User: The target is a winged helix-turn-helix transcriptional regulator from unclassified Euryarchaeota, possibly just one domain of it: MRILERHILLLKTVRKEEPIGIIRLSELLKLPEHKVRYSLRILQQDGIIDPTPEGAVTTPKVREFLAELTESLEHFSTAVSTLRETLK

The starting binder is a nanobody, numbered sequentially along its chain: QVQLQESGGGLVQAGGSLRLSCAASGYTFSIIMMGWYRQAPGKEREFVAAITTRGRTYYADSVKGRFTISRDNAKNTVYLQMNSLKPEDTAVYYCAAATWDRDGFGYWGQGTQVTVSS

Structure prediction before any mutation:
């Protein structure tokens, strides 16, 4: 959960501030640089973020990723709501 | 540790072509992007071209349409094909590599001289 939240927060920050580097991301997110590097590596391996000579940027794949994530979160939210209703 | 070795520089007449090569060795799995910078006498080092490990390319406006960067991932080598060369392309060309270990290009070659005569 915390790792996914970090990836999402970092991704949103890159999308807003791109192109952006590790030091600036660490400052804006108030995260240690090693956590920023880890998230960048994972997101780049999946093709969601890409390096440029001026820093990290999002790719067109980000739209597909966010749509899939939103759908997954909706299903999770529905499941949680259903479970909570059974407790009433 | 990443080491970079350039080759292919030299003297060429205006309108001619050269192909630069840069071979990477060491911990090459950490490389996310490789590229070329150049520095003319009395000027600051300037960006020329870059290519990511997934093949996305970037070019300075001054070289678009004339220079092509390419990559051979199997050999950890990048190439810069320079066509329609002009005297203003005269510079020392440096190969560079980026990793997520730090911002920007953290690894540099020794440079190779390209001289374009009229």
């Amino acid at each position: 959960m915390r790792i996914l939240e970090r990836h999402i927060l970092l991704l949103k920050t890159v999308r807003k501030e791109e192109p952006i580097g590790i030091i600036r991301l660490s400052e804006l997110l108030k995260l240690p640089e090693h956590k920023v590097r880890y998230s960048l590596r994972i997101l780049q391996q999946d093709g969601i973020i890409d390096p440029t000579p001026e820093g990290a940027v999002t790719t067109p794949k980000v739209r597909e990723f966010l749509a899939e994530l939103t759908e997954s979160l909706e299903h999770f939210s529905t499941a949680v709501s259903t479970l909570r209703e059974t407790l009433k | 540790q990443v080491q970079l070795q350039e080759s292919g520089g030299g003297l060429v007449q205006a309108g001619g072509s050269l192909r630069l090569s840069c071979a990477a060795s060491g911990y090459t799995f950490s490389i996310i992007m490789m590229g070329w910078y150049r520095q003319a006498p009395g000027k600051e080092r300037e960006f020329v071209a870059a290519i990511t490990t997934r093949g996305r390319t970037y070019y300075a406006d001054s070289v678009k349409g004339r220079f092509t960067i390419s990559r051979d991932n199997a050999k950890n080598t990048v190439y810069l094909q320079m066509n329609s060369l002009k005297p203003e392309d005269t510079a020392v060309y440096y190969c560079a590599a980026a990793t997520w270990d730090r911002d920007g290009f953290g690894y540099w070659g020794q440079g190779t001289q390209v001289t374009v005569s009229s």

Advisor: All structures and binding effects discussed here are computed, not measured.

User: The first trial is T52S in the binder's CDR2, where Thr52 rests against the target's Pro51. Is it predicted to gain or lose affinity?

Advisor: It is predicted to lose affinity. No reliable pose emerges, perhaps because threonine's methyl group helps the fit here. The starting design remains the template.

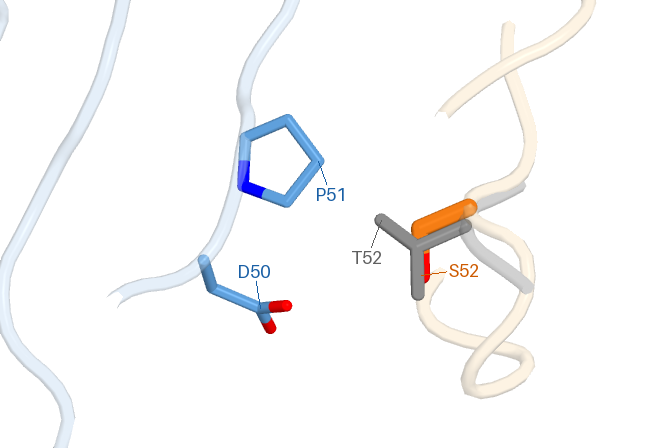
T52S beside the target's Asp50 and Pro51, with the old side chain gray, the new one orange and target residues blue. In every panel, a dashed line is a polar contact in that particular model; the description keeps to bonds found in a majority of the models.

User: Next, T52S comes with M33L in CDR1, where Met33 lies against the target's Pro51, Thr52 and Pro53. What is the predicted consequence?

Advisor: Improvement. Leu33 keeps those contacts, while Ser52 only grazes Pro51. Since T52S alone fares worse, leucine makes the difference in this pairing, possibly by fitting the prolines with less flexibility than methionine. Both mutations enter the template.

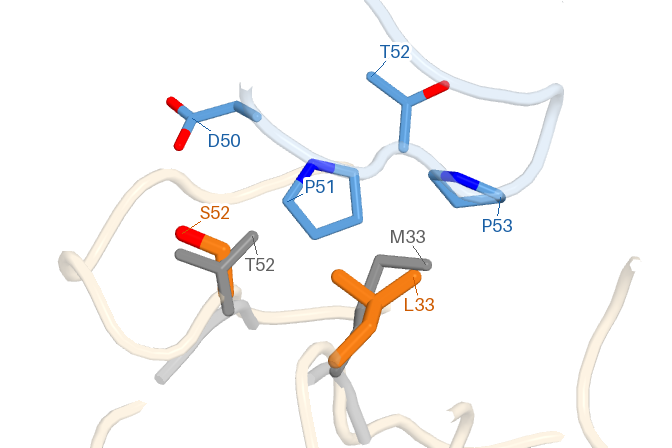
M33L and T52S with the target's Asp50, Pro51, Thr52 and Pro53.

User: Suppose D101Q is added in CDR3, where Asp101 just brushes the target's Ile22 and Arg37. Would the binder be poorer?

Advisor: No, it is predicted to be better. Gln101 touches the same residues just as lightly, so the contacts do not explain the gain. D101Q is carried forward.

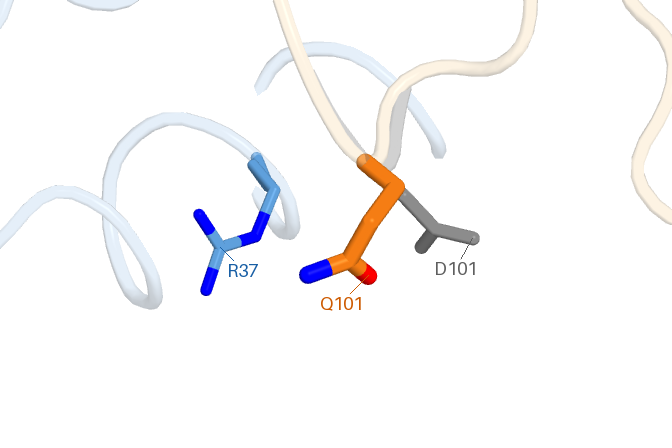
D101Q near the target's Arg37.

User: Now I32M with W100K. In CDR1, Ile32 meets the target's Pro51; in CDR3, Trp100 spans its Leu40, Arg41, Gln44, Ile49, Pro51 and Ala56. Is the computed affinity likely to rise or fall?

Advisor: It is expected to fall sharply, with no dependable pose, so the template stands. Lysine would bring positive charge to a largely nonpolar patch beside Arg41, but either mutation could be responsible.

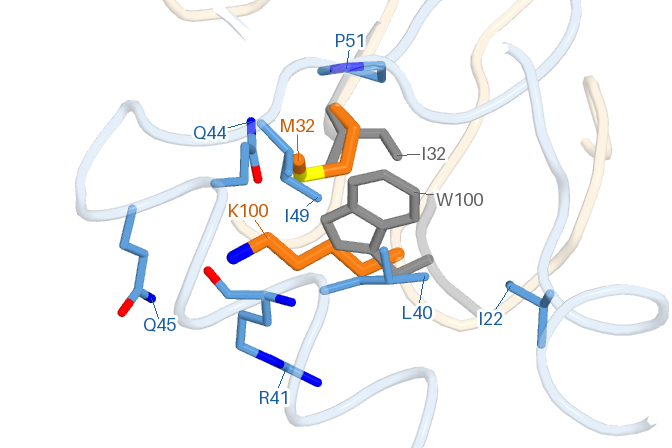
W100K and I32M laid onto the template's pose, with target residues including Leu40, Arg41, Gln44 and Pro51.

User: Take I32M alone, changing that contact with the target's Pro51. How would you sum up the prediction?

Advisor: A steep decline, without a settled pose. Isoleucine's shape may suit the proline better than a long, flexible chain. I32M is dropped, and because it suffices for a large loss, the previous trial says little about Lys100.

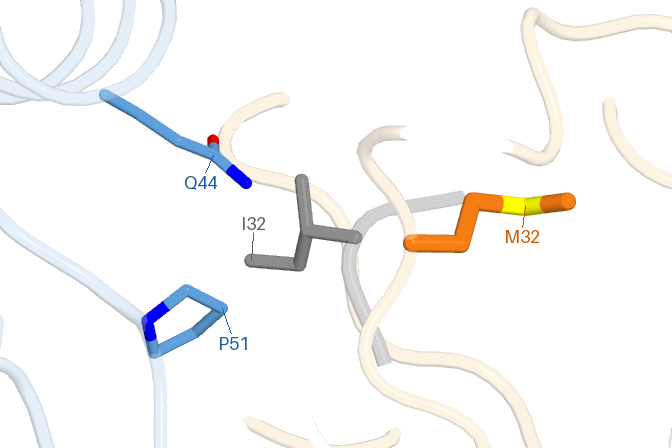
I32M beside the target's Gln44 and Pro51.

User: Suppose S52D and F105R are present. The binder's Ser52 now sits against the target's Pro51, and CDR3's Phe105 against Pro53. Would it be expected to bind more poorly?

Advisor: Yes, far more poorly in the prediction, and no convincing pose forms. Aspartate might repel the target's Asp50, while arginine removes an aromatic partner for Pro53. The effects cannot be separated, and neither mutation is kept.

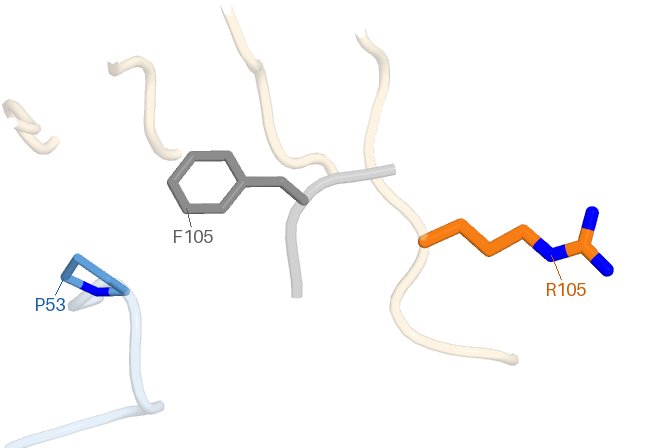
F105R laid onto the template's pose, near the target's Pro53.

User: Is S52R, replacing the same serine beside the target's Pro51, expected to gain or lose affinity?

Advisor: It is expected to lose a great deal, with no reliable pose. Arginine could in principle pair with the target's Asp50, but it is probably too bulky here. Ser52 stays.

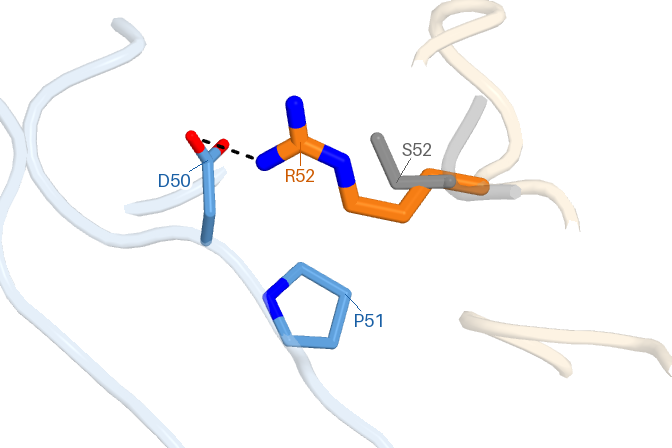
S52R with the target's Asp50 and Pro51.

User: Briefly, what is the predicted effect of I32L, at the isoleucine touching the target's Pro51?

Advisor: A large decline, leaving the pose uncertain. Leucine matches isoleucine in size but branches farther from the backbone. Together with the methionine result, this suggests that shape matters beyond hydrophobicity. The template keeps Ile32.

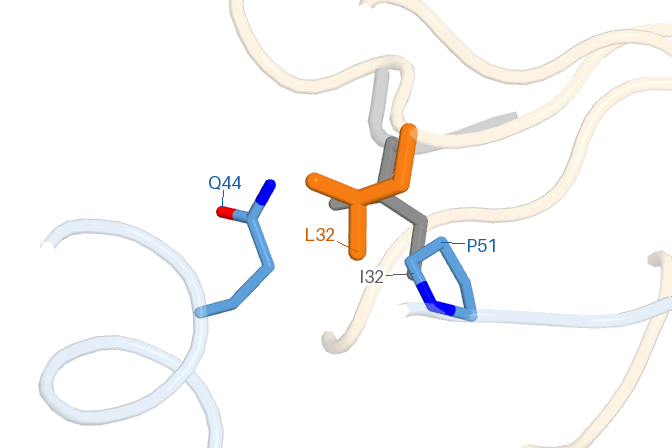
I32L next to the target's Gln44 and Pro51.

User: Suppose R54K and W100V are combined. CDR2's Arg54 hydrogen-bonds to the target's Gln45 backbone, touches Gly47 and lies near the like-charged Lys61, while Trp100 covers the patch around Leu40. Would the binder be poorer?

Advisor: Yes, much poorer by prediction, with no trustworthy pose. Valine probably cannot cover tryptophan's footprint, and lysine may miss the backbone bond, though neither is isolated. The template is unchanged.

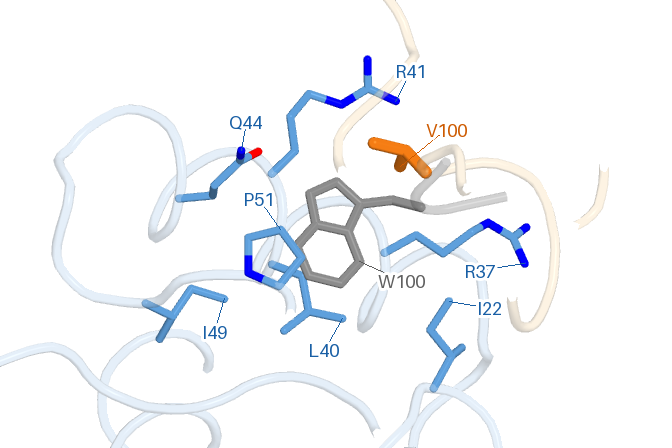
W100V laid onto the template's pose, with target residues including Leu40, Arg41, Gln44 and Pro51.

User: Next is D103N in CDR3. Asp103 nestles against the target's Gly21 and Ile22 and hydrogen-bonds to the backbone of Ile22 and Ile23. Is a gain or a loss more likely?

Advisor: A large loss is predicted, and no firm pose emerges. Backbone NH groups at the start of a helix suit a carboxylate; asparagine removes the charge and swaps an acceptor for a donor, which plausibly weakens that anchor. Asp103 stays.

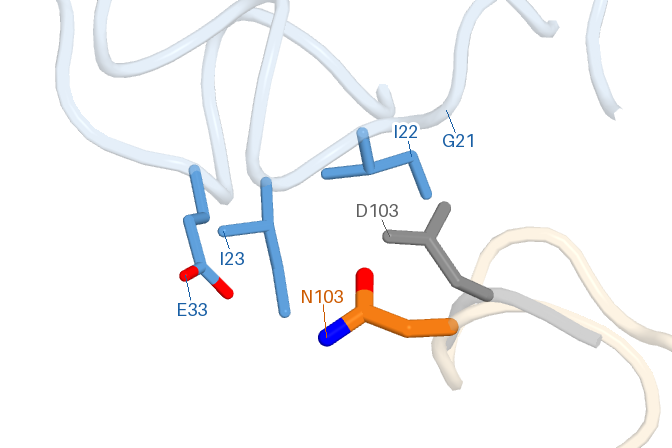
D103N with the target's Gly21, Ile22, Ile23 and Glu33.

User: In CDR2, Tyr58 hydrogen-bonds to the target's Pro51 backbone and leans on its Thr52 and Pro53. What is the prediction for Y58H?

Advisor: Improvement. His58 loses the hydrogen bond but keeps the packing, and the binder's Ser52 gains a hydrogen bond to the target's Asp50. The smaller ring may let CDR2 settle more favorably. Y58H joins the template.

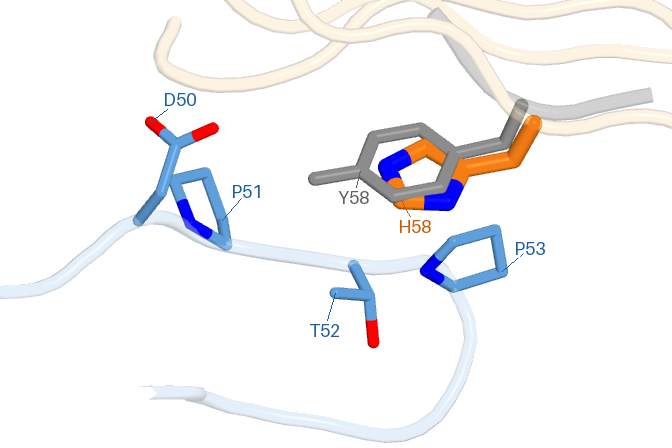
Y58H with the target's Asp50, Pro51, Thr52 and Pro53.

User: Suppose D103M replaces the aspartate bonded to the target's Ile22 and Ile23 backbone. Would predicted binding suffer?

Advisor: Yes, it is predicted to suffer greatly, with no clear pose. Methionine is a poor hydrogen-bond partner, and as with asparagine, the missing carboxylate is the likely cause. The template stands.

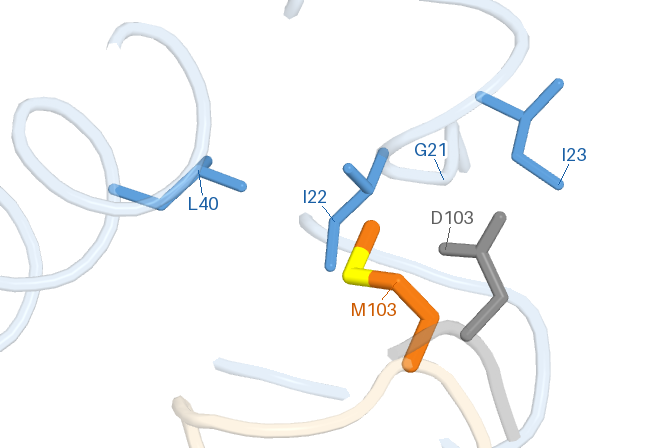
D103M laid onto the template's pose, with the target's Gly21, Ile22, Ile23 and Leu40.

User: The binder's Arg54 now bonds to the backbone of the target's Gln44 and Gln45 and touches Gly47. Is R54F expected to gain or lose affinity?

Advisor: It is expected to lose affinity. Phe54 packs against Gln44 and Gly47 but makes neither hydrogen bond. The carbonyls at this helix end apparently prefer a positively charged donor, so Arg54 is retained.

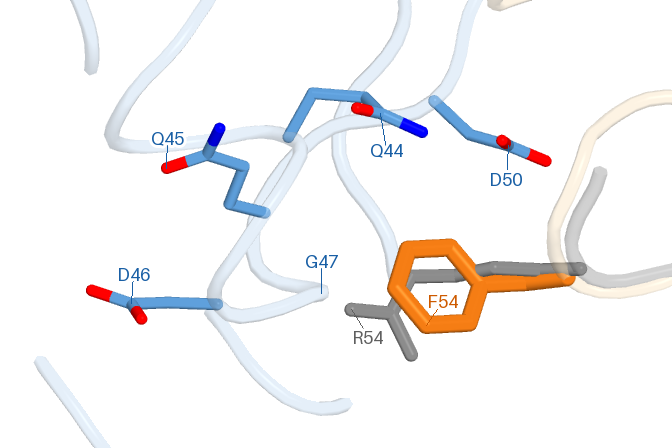
R54F with the target's Gln44, Gln45, Asp46, Gly47 and Asp50.

User: Now S52I with R56S, both in CDR2. Ser52 bonds to the target's Asp50 and touches Pro51; Arg56 skims its Asp50, Val57 and Thr58. In short, what is predicted?

Advisor: A severe decline, with no dependable pose. Isoleucine adds bulk and lacks the hydroxyl for Asp50, though losing Arg56's charge could also contribute. Neither is adopted.

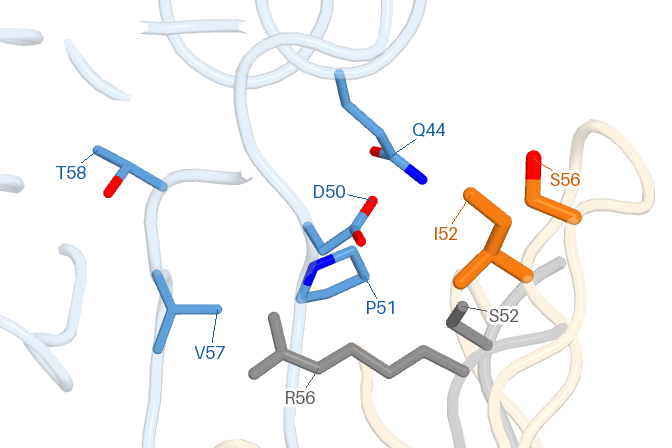
S52I and R56S with the target's Gln44, Asp50, Pro51, Val57 and Thr58.

User: Suppose R56M and W100V change that lightly touching arginine and the tryptophan over the target's Leu40 patch. Would the binder be poorer?

Advisor: Yes, predicted to be far poorer, without a reliable pose. Both pairs containing W100V fare badly, which casts suspicion on the lost ring without isolating it. The template holds.

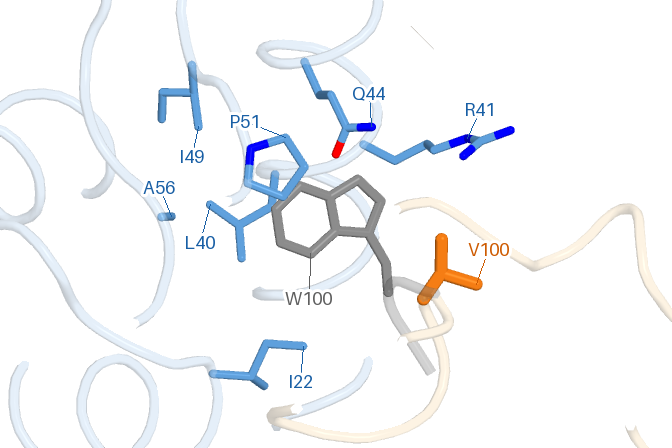
W100V with target residues including Leu40, Arg41, Gln44, Ile49, Pro51 and Ala56.

User: The binder's Leu33 lies against the target's Pro51, Thr52 and Pro53. Is L33Q predicted to gain or lose affinity?

Advisor: It is predicted to lose a great deal, and no convincing pose forms. A polar amide probably suits this proline-rich surface less than leucine or methionine does. Leu33 stays.

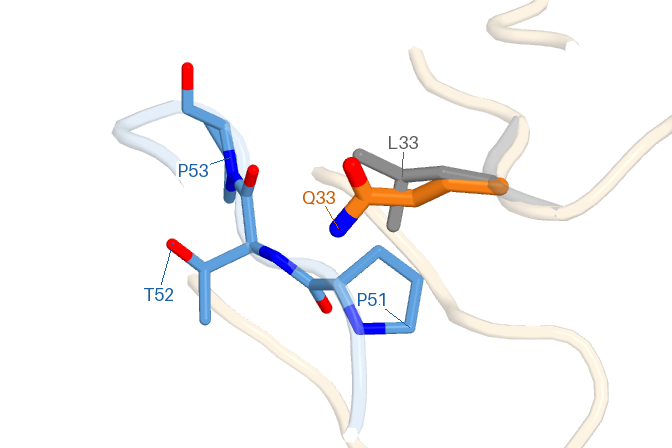
L33Q laid onto the template's pose, with the target's Pro51, Thr52 and Pro53.

User: Which design is best overall?

Advisor: The template carrying M33L, T52S, Y58H and D101Q is predicted to bind far better than the start, with moderate confidence in its interface: QVQLQESGGGLVQAGGSLRLSCAASGYTFSIILMGWYRQAPGKEREFVAAISTRGRTHYADSVKGRFTISRDNAKNTVYLQMNSLKPEDTAVYYCAAATWQRDGFGYWGQGTQVTVSS

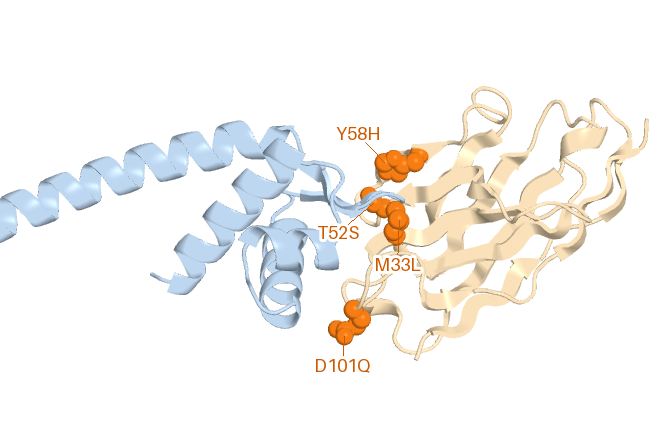
The final complex, with the target pale blue, the binder pale orange and side chains that differ from the start as orange spheres.

User: What does this target want from a binder?

Advisor: The predictions favor close packing around the target's Pro51, Thr52 and Pro53. On the binder, that means isoleucine at 32, leucine at 33 and histidine at 58, with Phe47, Ala50 and Phe105 also meeting Pro53. Trp100 covers the patch around the target's Leu40 and seems worth keeping, though it is never changed alone.

Polar anchors surround this core. The predictions favor the binder's Asp103 for the target's Ile22 and Ile23 backbone, Arg54 for the Gln44 and Gln45 backbone, and, alongside Leu33, a small Ser52 for Asp50. The binder's Thr53 also bonds to Gln44, and glutamine is preferred to aspartate at 101 for unclear reasons.

They disfavor reshaping the binder's Ile32, a polar amide at 33, bulk at 52, trading Arg54's hydrogen bonds for packing, and removing the carboxylate at 103.